The target, a GrpB family protein: MSKIPVIIVDYDPAWPGLFNTLKSSVEMSLGEVALSIEHVGSTSVPGLAAKPIIDMDVIVRAEDLGKATALLANIGYVHDGDGGIPGRERFRPPTGLPKHHLYVCAADNPELKHHLQFRDYLRAHPDAAAEYGLLKKHLAAVYGDDREGYSVAKTEFITTILSRCSYFCGALL

The starting design, an 83-residue minibinder: QSEEKREALIRKLEKLLKSAKDPEDRELLMKIIDSVSTDNEALRAMLLIFRVASNDEEIIQLIKRVAKDPDFGKKLIDRFESY

Backbone model:
Amino acid sequence: MSKIPVIIVDYDPAWPGLFNTLKSSVEMSLGEVALSIEHVGSTSVPGLAAKPIIDMDVIVRAEDLGKATALLANIGYVHDGDGGIPGRERFRPPTGLPKHHLYVCAADNPELKHHLQFRDYLRAHPDAAAEYGLLKKHLAAVYGDDREGYSVAKTEFITTILSRCSYFCGALL
Amino acid sequence: QSEEKREALIRKLEKLLKSAKDPEDRELLMKIIDSVSTDNEALRAMLLIFRVASNDEEIIQLIKRVAKDPDFGKKLIDRFESY
């Protein structure tokens, strides 16, 4: 089993531009099927150290998940199951693009809500974002190429932040 | 580190075992306790389940899904890739 070490780099101000380039390409293919495309994950939070991989959520109508899959295939994306989240489909990108993860889900998918809440909380709380960045660097150093150990260890922080979001962000949404 | 979390998790699993009435659930929980005692992959999977579950009933359902589908535990970990 090949192991690739977890690499955490300081925030790169080029990430929003890379996201926008990828977003434009997907919008061109999907047209009206793409209701919106969200930049999520740690690269979407200014100042947050992250793996240098853009995370994208493409929002579609639930009945259009199949149509979105076919349109994405025309531009080289390969459907890769739901990644353990019902109704949020994962796609492997074509070669030659900036490294990214692409997901497609309906607007009412609970994990979309959680990703946006997590992002928006960290955007609004730079001290929490800095804490998360330092935690990820520490965990990457401790776990090295043990990617599963790294991922499990960070979930305590993620669920703590989401618990705070559910109390406050639920009132706003 | 891991040892402290292992002991705390085993105590939680034993509490679930005490309250479980379905014989299949009880047998599964006993197997899980044995696995967590000696196997770090079992420990990681159970720590994740307890973090994501909202209540004891959901914990048991997630344990059953992991038991039926060996790849489901990996899928649970993967769902946190986009945070």

The binder's tail, Ser82 and Tyr83, sat among target residues including Tyr103, His114, His115 and Phe118. Its third and fifth helices met the target's helical surface from Glu148 to Ile158, and the fifth also reached the target loop around Gly83. Every structure and every effect on binding described here was computed rather than measured.

## Trial 1: Positions 44 and 78

Binding was evaluated for arginine 44 to tyrosine with aspartate 78 to lysine, which together helped in the prediction. In the binder's third helix, Tyr44 replaced a salt bridge to target Asp146 with a hydrogen bond and lay against target Asp146, Glu148, Gly149 and Val152. That broader contact may have outweighed an apparent cost in the fifth helix, where Lys78 turned a salt bridge with target Arg90 into a meeting of like charges. This became the working design.

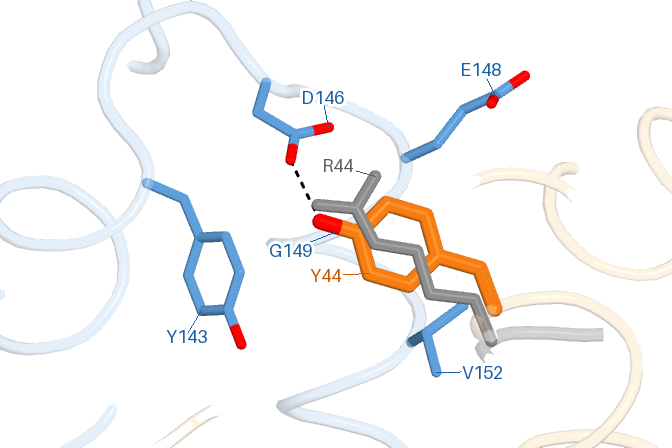
Arginine 44 to tyrosine near target Asp146 and Val152, with the old side chain gray, the new one orange and target residues blue. The close-ups each come from a single predicted structure, whose polar contacts are dashed; some don't hold up in repeat predictions, and the text doesn't count them.

## Trial 2: Positions 54 and 80

Mutating serine 54 to isoleucine and phenylalanine 80 to glutamate compromised predicted affinity. Binder loop position 54 only grazed the target either way. Phe80, in the fifth helix, had rested on target Thr155 and Ile158; glutamate instead hydrogen-bonded to target Lys154 and Thr155, and the binder shifted. A charged group was probably a poor substitute for the hydrophobic ring. Neither mutation was kept.

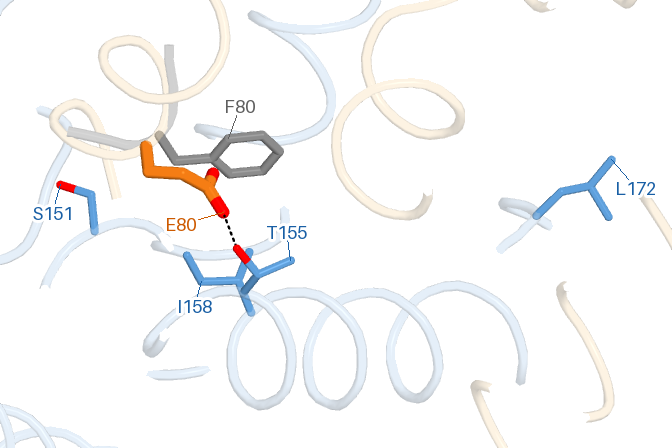
Phenylalanine 80 to glutamate beside target Thr155 and Ile158.

## Trial 3: Positions 58 and 75

For glutamate 58 to aspartate with lysine 75 to arginine, the computed result was rough parity with the working design, which stayed in place. Both mutations preserved charge. Binder position 58, in the fourth helix, still only brushed target Leu173, while Arg75 settled more closely against target Gly83 and Gly84 without evident benefit.

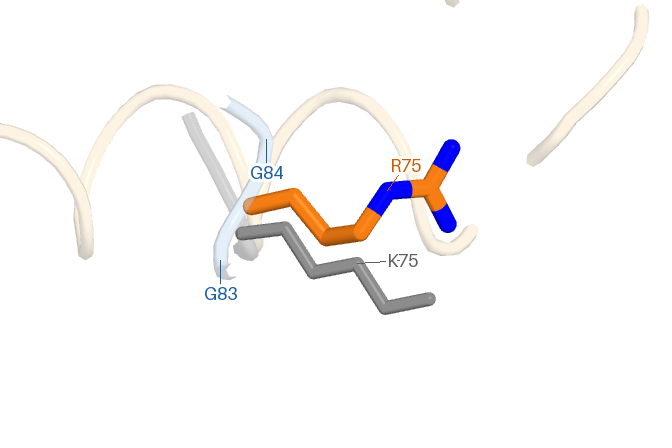
Lysine 75 to arginine beside target Gly83 and Gly84.

## Trial 4: Positions 1 and 65

The prediction placed glutamine 1 to asparagine with arginine 65 to lysine above the working design. Neither binder position, at the chain's start and in the fourth helix, held a consistent target contact before or after. Binder Arg79 lost contact with target Leu173, but the contacts did not explain the gain. Both mutations were carried forward.

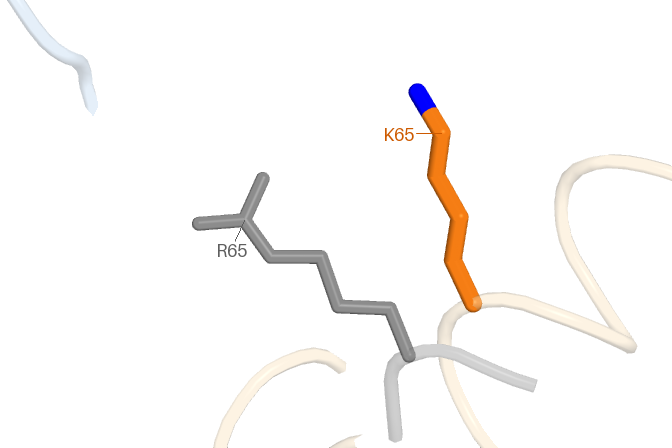
Arginine 65 to lysine, with no target residue close enough to draw.

## Trial 5: Positions 81 and 83

The variant with glutamate 81 to aspartate and tyrosine 83 to tryptophan was dropped, being predicted to bind worse. The binder's shorter Asp81 gave up a salt bridge to target Arg90 for hydrogen bonds to target Lys51 and Ser151. Trp83 kept the tail's packing and added contacts, but neighboring Ser82 lost its hydrogen bond to target His115. The lost polar interactions may have mattered more than the additions.

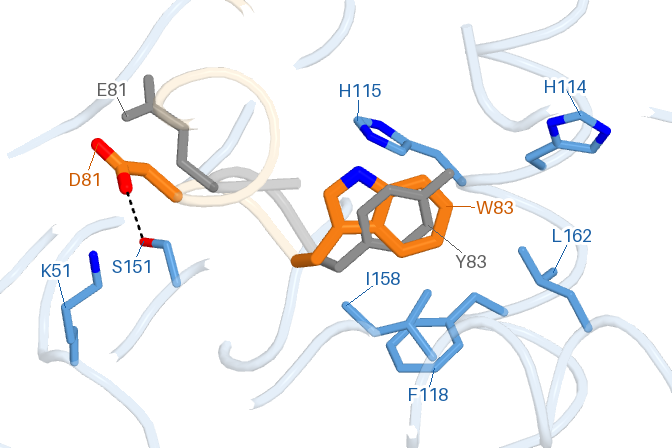
Tyrosine 83 to tryptophan and glutamate 81 to aspartate among target Lys51, His115, Phe118 and Ser151.

## Trial 6: Positions 51 and 79

Evaluated together, arginine 51 to alanine and arginine 79 to methionine badly hurt predicted binding. From the binder's third helix, Arg51 had hydrogen-bonded to target Thr155 and the Val152 backbone, which alanine's side chain cannot do. In the fifth helix, Met79 still touched target Ile85 but could not keep the salt bridge to target Glu111. The binder moved, perhaps for want of these anchors, and its Tyr44 left target Asp146. The pair was discarded.

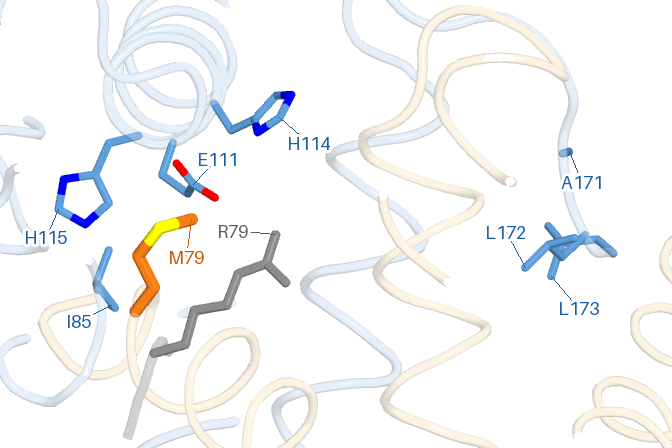
Arginine 79 to methionine near target Ile85, Glu111 and His115.

## Trial 7: Positions 78 and 83

The mutations lysine 78 to glutamine and tyrosine 83 to lysine severely compromised modelled affinity and were set aside. The binder could not be placed reliably, so its new contacts were unknown. Its Tyr83 had nestled among target His114, His115, Phe118 and Ile158, a setting that plausibly suits a ring better than a flexible, charged chain. Replacing Lys78, which had leaned on target Arg90, may also have contributed.

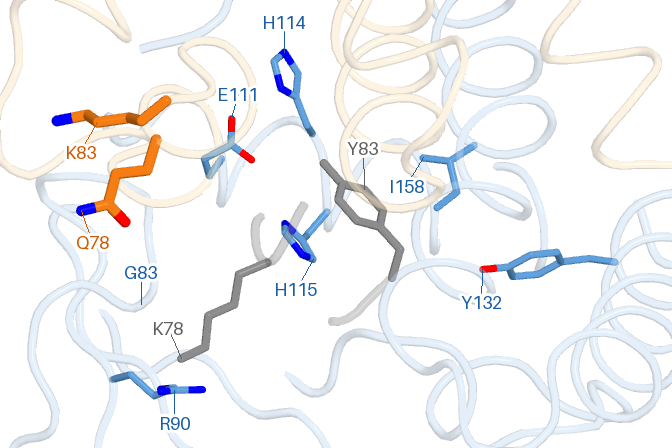
Tyrosine 83 to lysine and lysine 78 to glutamine, overlaid on the earlier pose near target Arg90, His114 and His115.

## Trial 8: Positions 44 and 82

For tyrosine 44 to arginine with serine 82 to asparagine, the result was a large predicted loss, so the working design stood. Binder Arg44 regained its salt bridge to target Asp146 but surrendered the ring's broad packing. In the tail, Asn82 hydrogen-bonded to target Tyr103 in place of serine's bonds to target Arg88 and His115. Either exchange could have been costly.

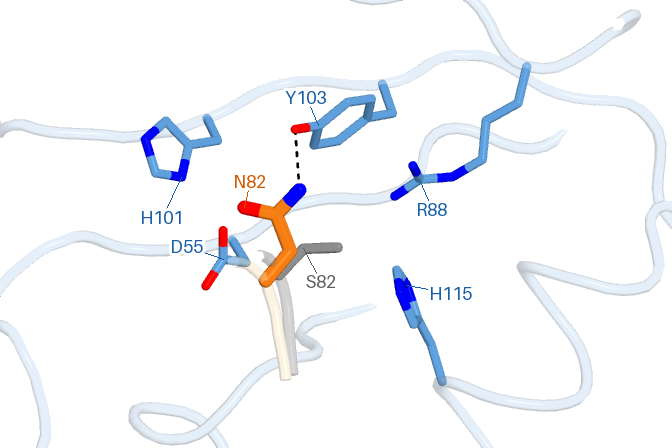
Serine 82 to asparagine among target Arg88, Tyr103 and His115.

## Trial 9: Positions 78 and 82

Computation put lysine 78 to alanine with serine 82 to asparagine below the working design, and neither was retained. Binder Ala78 no longer reached target Arg90. Asn82 kept a bond to target Arg88 this time, but again lost target Asp55 and His115. Both asparagine variants also broke binder Glu81's salt bridge to target Arg90, suggesting that the larger side chain disturbed its surroundings.

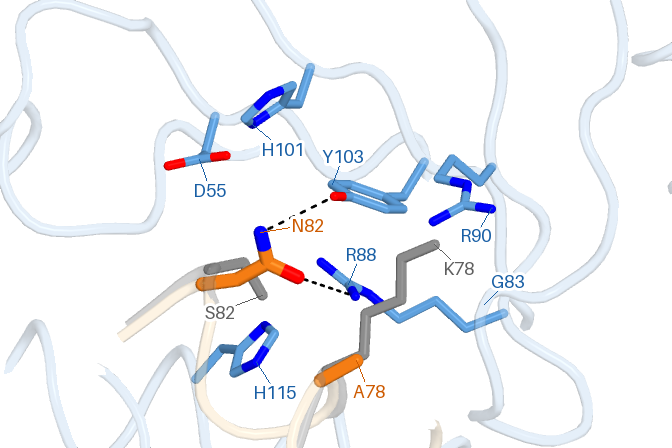
Serine 82 to asparagine and lysine 78 to alanine near target Arg88, Arg90 and Tyr103.

## Trial 10: Positions 58 and 79

The variant with glutamate 58 to arginine and arginine 79 to glutamine was a keeper, expected to bind better. Binder Gln79 traded the salt bridge with target Glu111 for a hydrogen bond to the target's Asp82 backbone and contact with Gly83. Arg58 only skimmed target Leu173, but binder Val52 gained backbone hydrogen bonds with target Leu172 and Leu173. These new bonds may explain the gain, though neither mutation was tested alone. Both entered the working design.

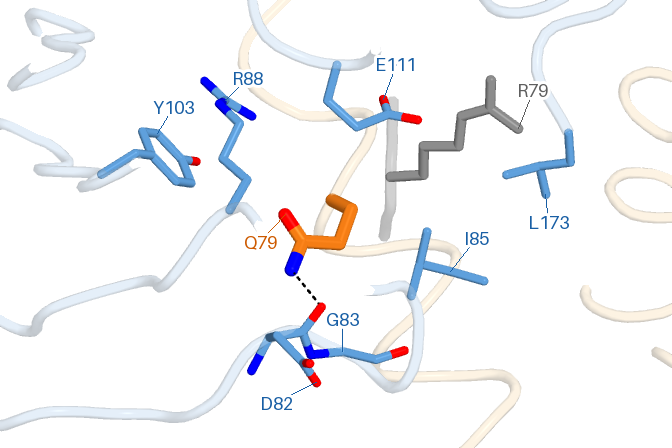
Arginine 79 to glutamine near target Asp82, Gly83 and Glu111.

## Trial 11: Positions 52 and 79

Binding was modelled for valine 52 to alanine with glutamine 79 to methionine, which hurt it greatly. In the binder's third helix, Ala52 lost valine's packing and backbone bonds with target Leu172 and Leu173; valine's bulk may have held that tail in position. Met79, lacking an amide side chain, left target Asp82 for target Glu111 and His115. The working design was unchanged.

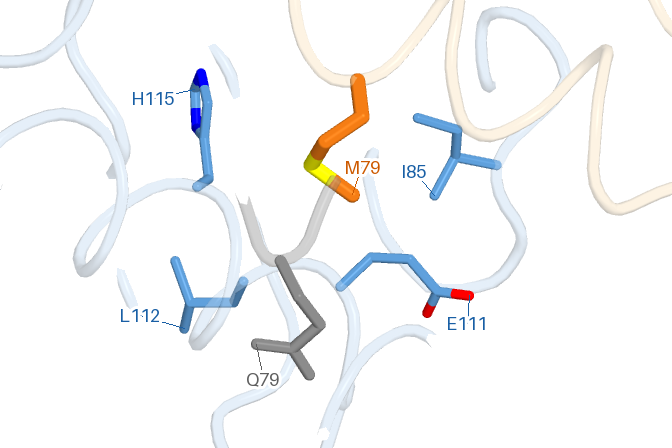
Glutamine 79 to methionine near target Glu111 and His115, with the old binder overlaid on the new pose.

## Trial 12: Positions 5 and 47

Mutating lysine 5 to arginine and leucine 47 to valine weakened predicted affinity, and both were dropped. Position 5, in the binder's first helix, stayed at the fringe of target Tyr143, while Val47 made firmer contact with target Val152 than leucine had. Binder Glu81 slipped off target His101, but the contacts offered no clear explanation.

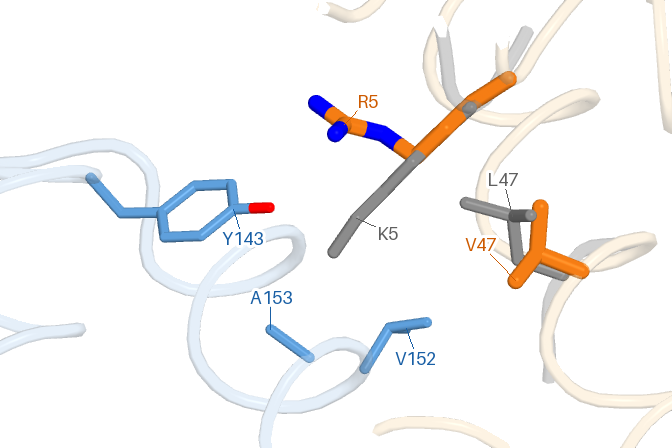
Lysine 5 to arginine and leucine 47 to valine near target Tyr143 and Val152.

## Trial 13: Positions 5 and 48

The prediction placed lysine 5 to aspartate with leucine 48 to isoleucine far below the working design. Binder Asp5 lost a faint contact with target Tyr143, and Ile48 sat on target Val152 and Thr155 as leucine had. However, binder Val52 and Ser54 lost their backbone bonds to target Leu173. Isoleucine branches closer to the backbone and may have nudged the third helix, though the charge reversal could also have mattered. Neither was adopted.

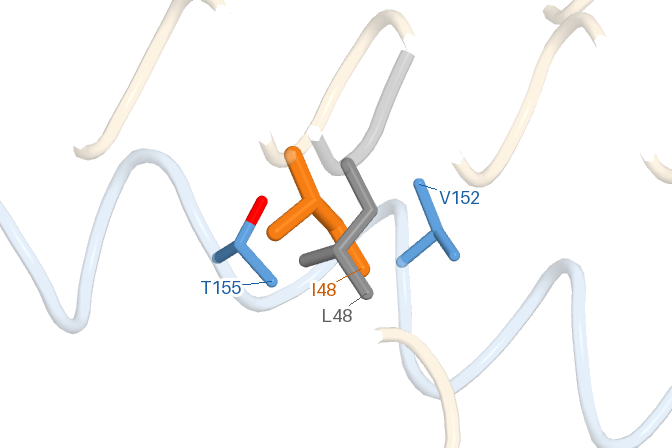
Leucine 48 to isoleucine beside target Val152 and Thr155.

## Trial 14: Positions 44 and 79

For tyrosine 44 to serine with glutamine 79 to histidine, the computed result was a steep loss, and the pair was rejected. No dependable placement emerged, leaving any explanation tentative. Serine was probably too small to cover target Asp146, Glu148 and Gly149 as tyrosine had, and histidine may not have reproduced glutamine's bond to target Asp82.

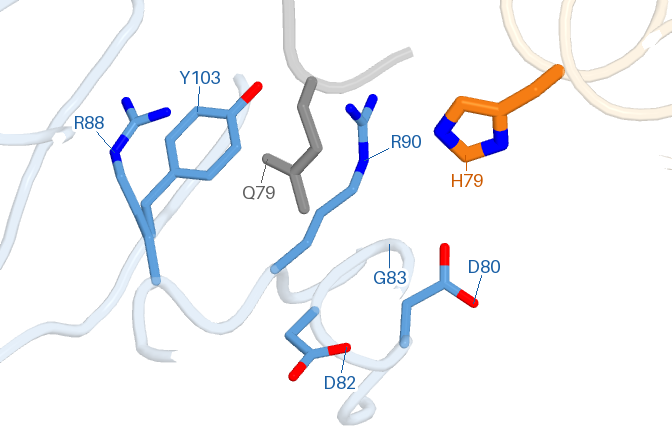
Glutamine 79 to histidine, overlaid on the earlier pose near target Asp82 and Gly83.

## Trial 15: Positions 47 and 77

The variant with leucine 47 to phenylalanine and isoleucine 77 to methionine was one to drop, predicted to bind far worse. Binder position 47 still hardly reached target Val152, and Met77, in the fifth helix, kept isoleucine's contacts with target Glu148 and Val152. Binder Lys78 stopped resting against target Arg90, but such modest changes did not account for so large a loss.

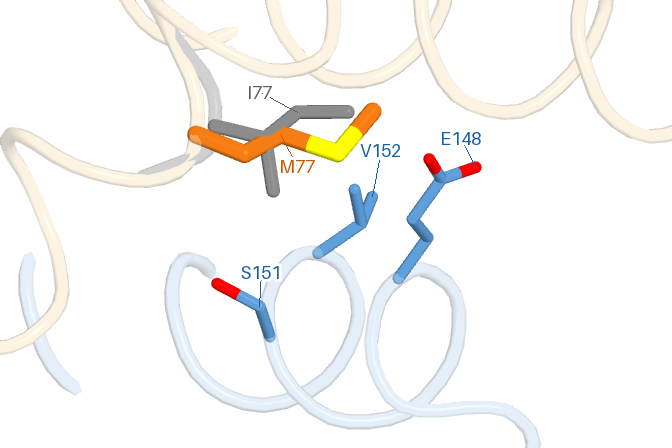
Isoleucine 77 to methionine beside target Glu148, Ser151 and Val152.

## What the predictions favored

The best design came from trial 10 and was predicted to bind far better than the start. It carried Asn1, Tyr44, Arg58, Lys65, Lys78 and Gln79.

Its sequence: NSEEKREALIRKLEKLLKSAKDPEDRELLMKIIDSVSTDNEALYAMLLIFRVASNDERIIQLIKKVAKDPDFGKKLIKQFESY

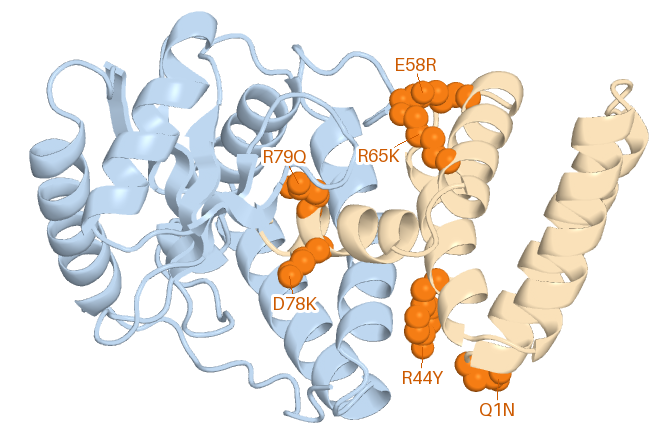
The final complex, with the target pale blue, the binder pale orange and side chains that differ from the start as orange spheres.

Because mutations came in pairs, the preferences at single positions remain inferences. Along the binder's third helix, the predictions favored a hydrogen-bonding aromatic ring at 44 beside target Asp146, leucine at 48 and a long hydrogen-bond donor at 51 against target Val152 and Thr155, and valine at 52 against the target's terminal leucines.

In the binder's fifth helix and tail, they favored isoleucine at 77, a neutral amide at 79 for the target's Asp82 backbone, a hydrophobic ring at 80 and an acid long enough to reach target Arg90 at 81. A small hydroxyl side chain suited 82, bonding to target Arg88 and His115, and tyrosine suited 83, among the target's histidines and Phe118.

The predictions argued against trimming binder positions 44, 51 or 52, replacing the rings at 80 or 83 with charges, and placing methionine at 79 or asparagine at 82. Extra contact was no guarantee either: the variants carrying Trp83 and Val47 each touched more of the target at that position, yet were predicted to bind worse.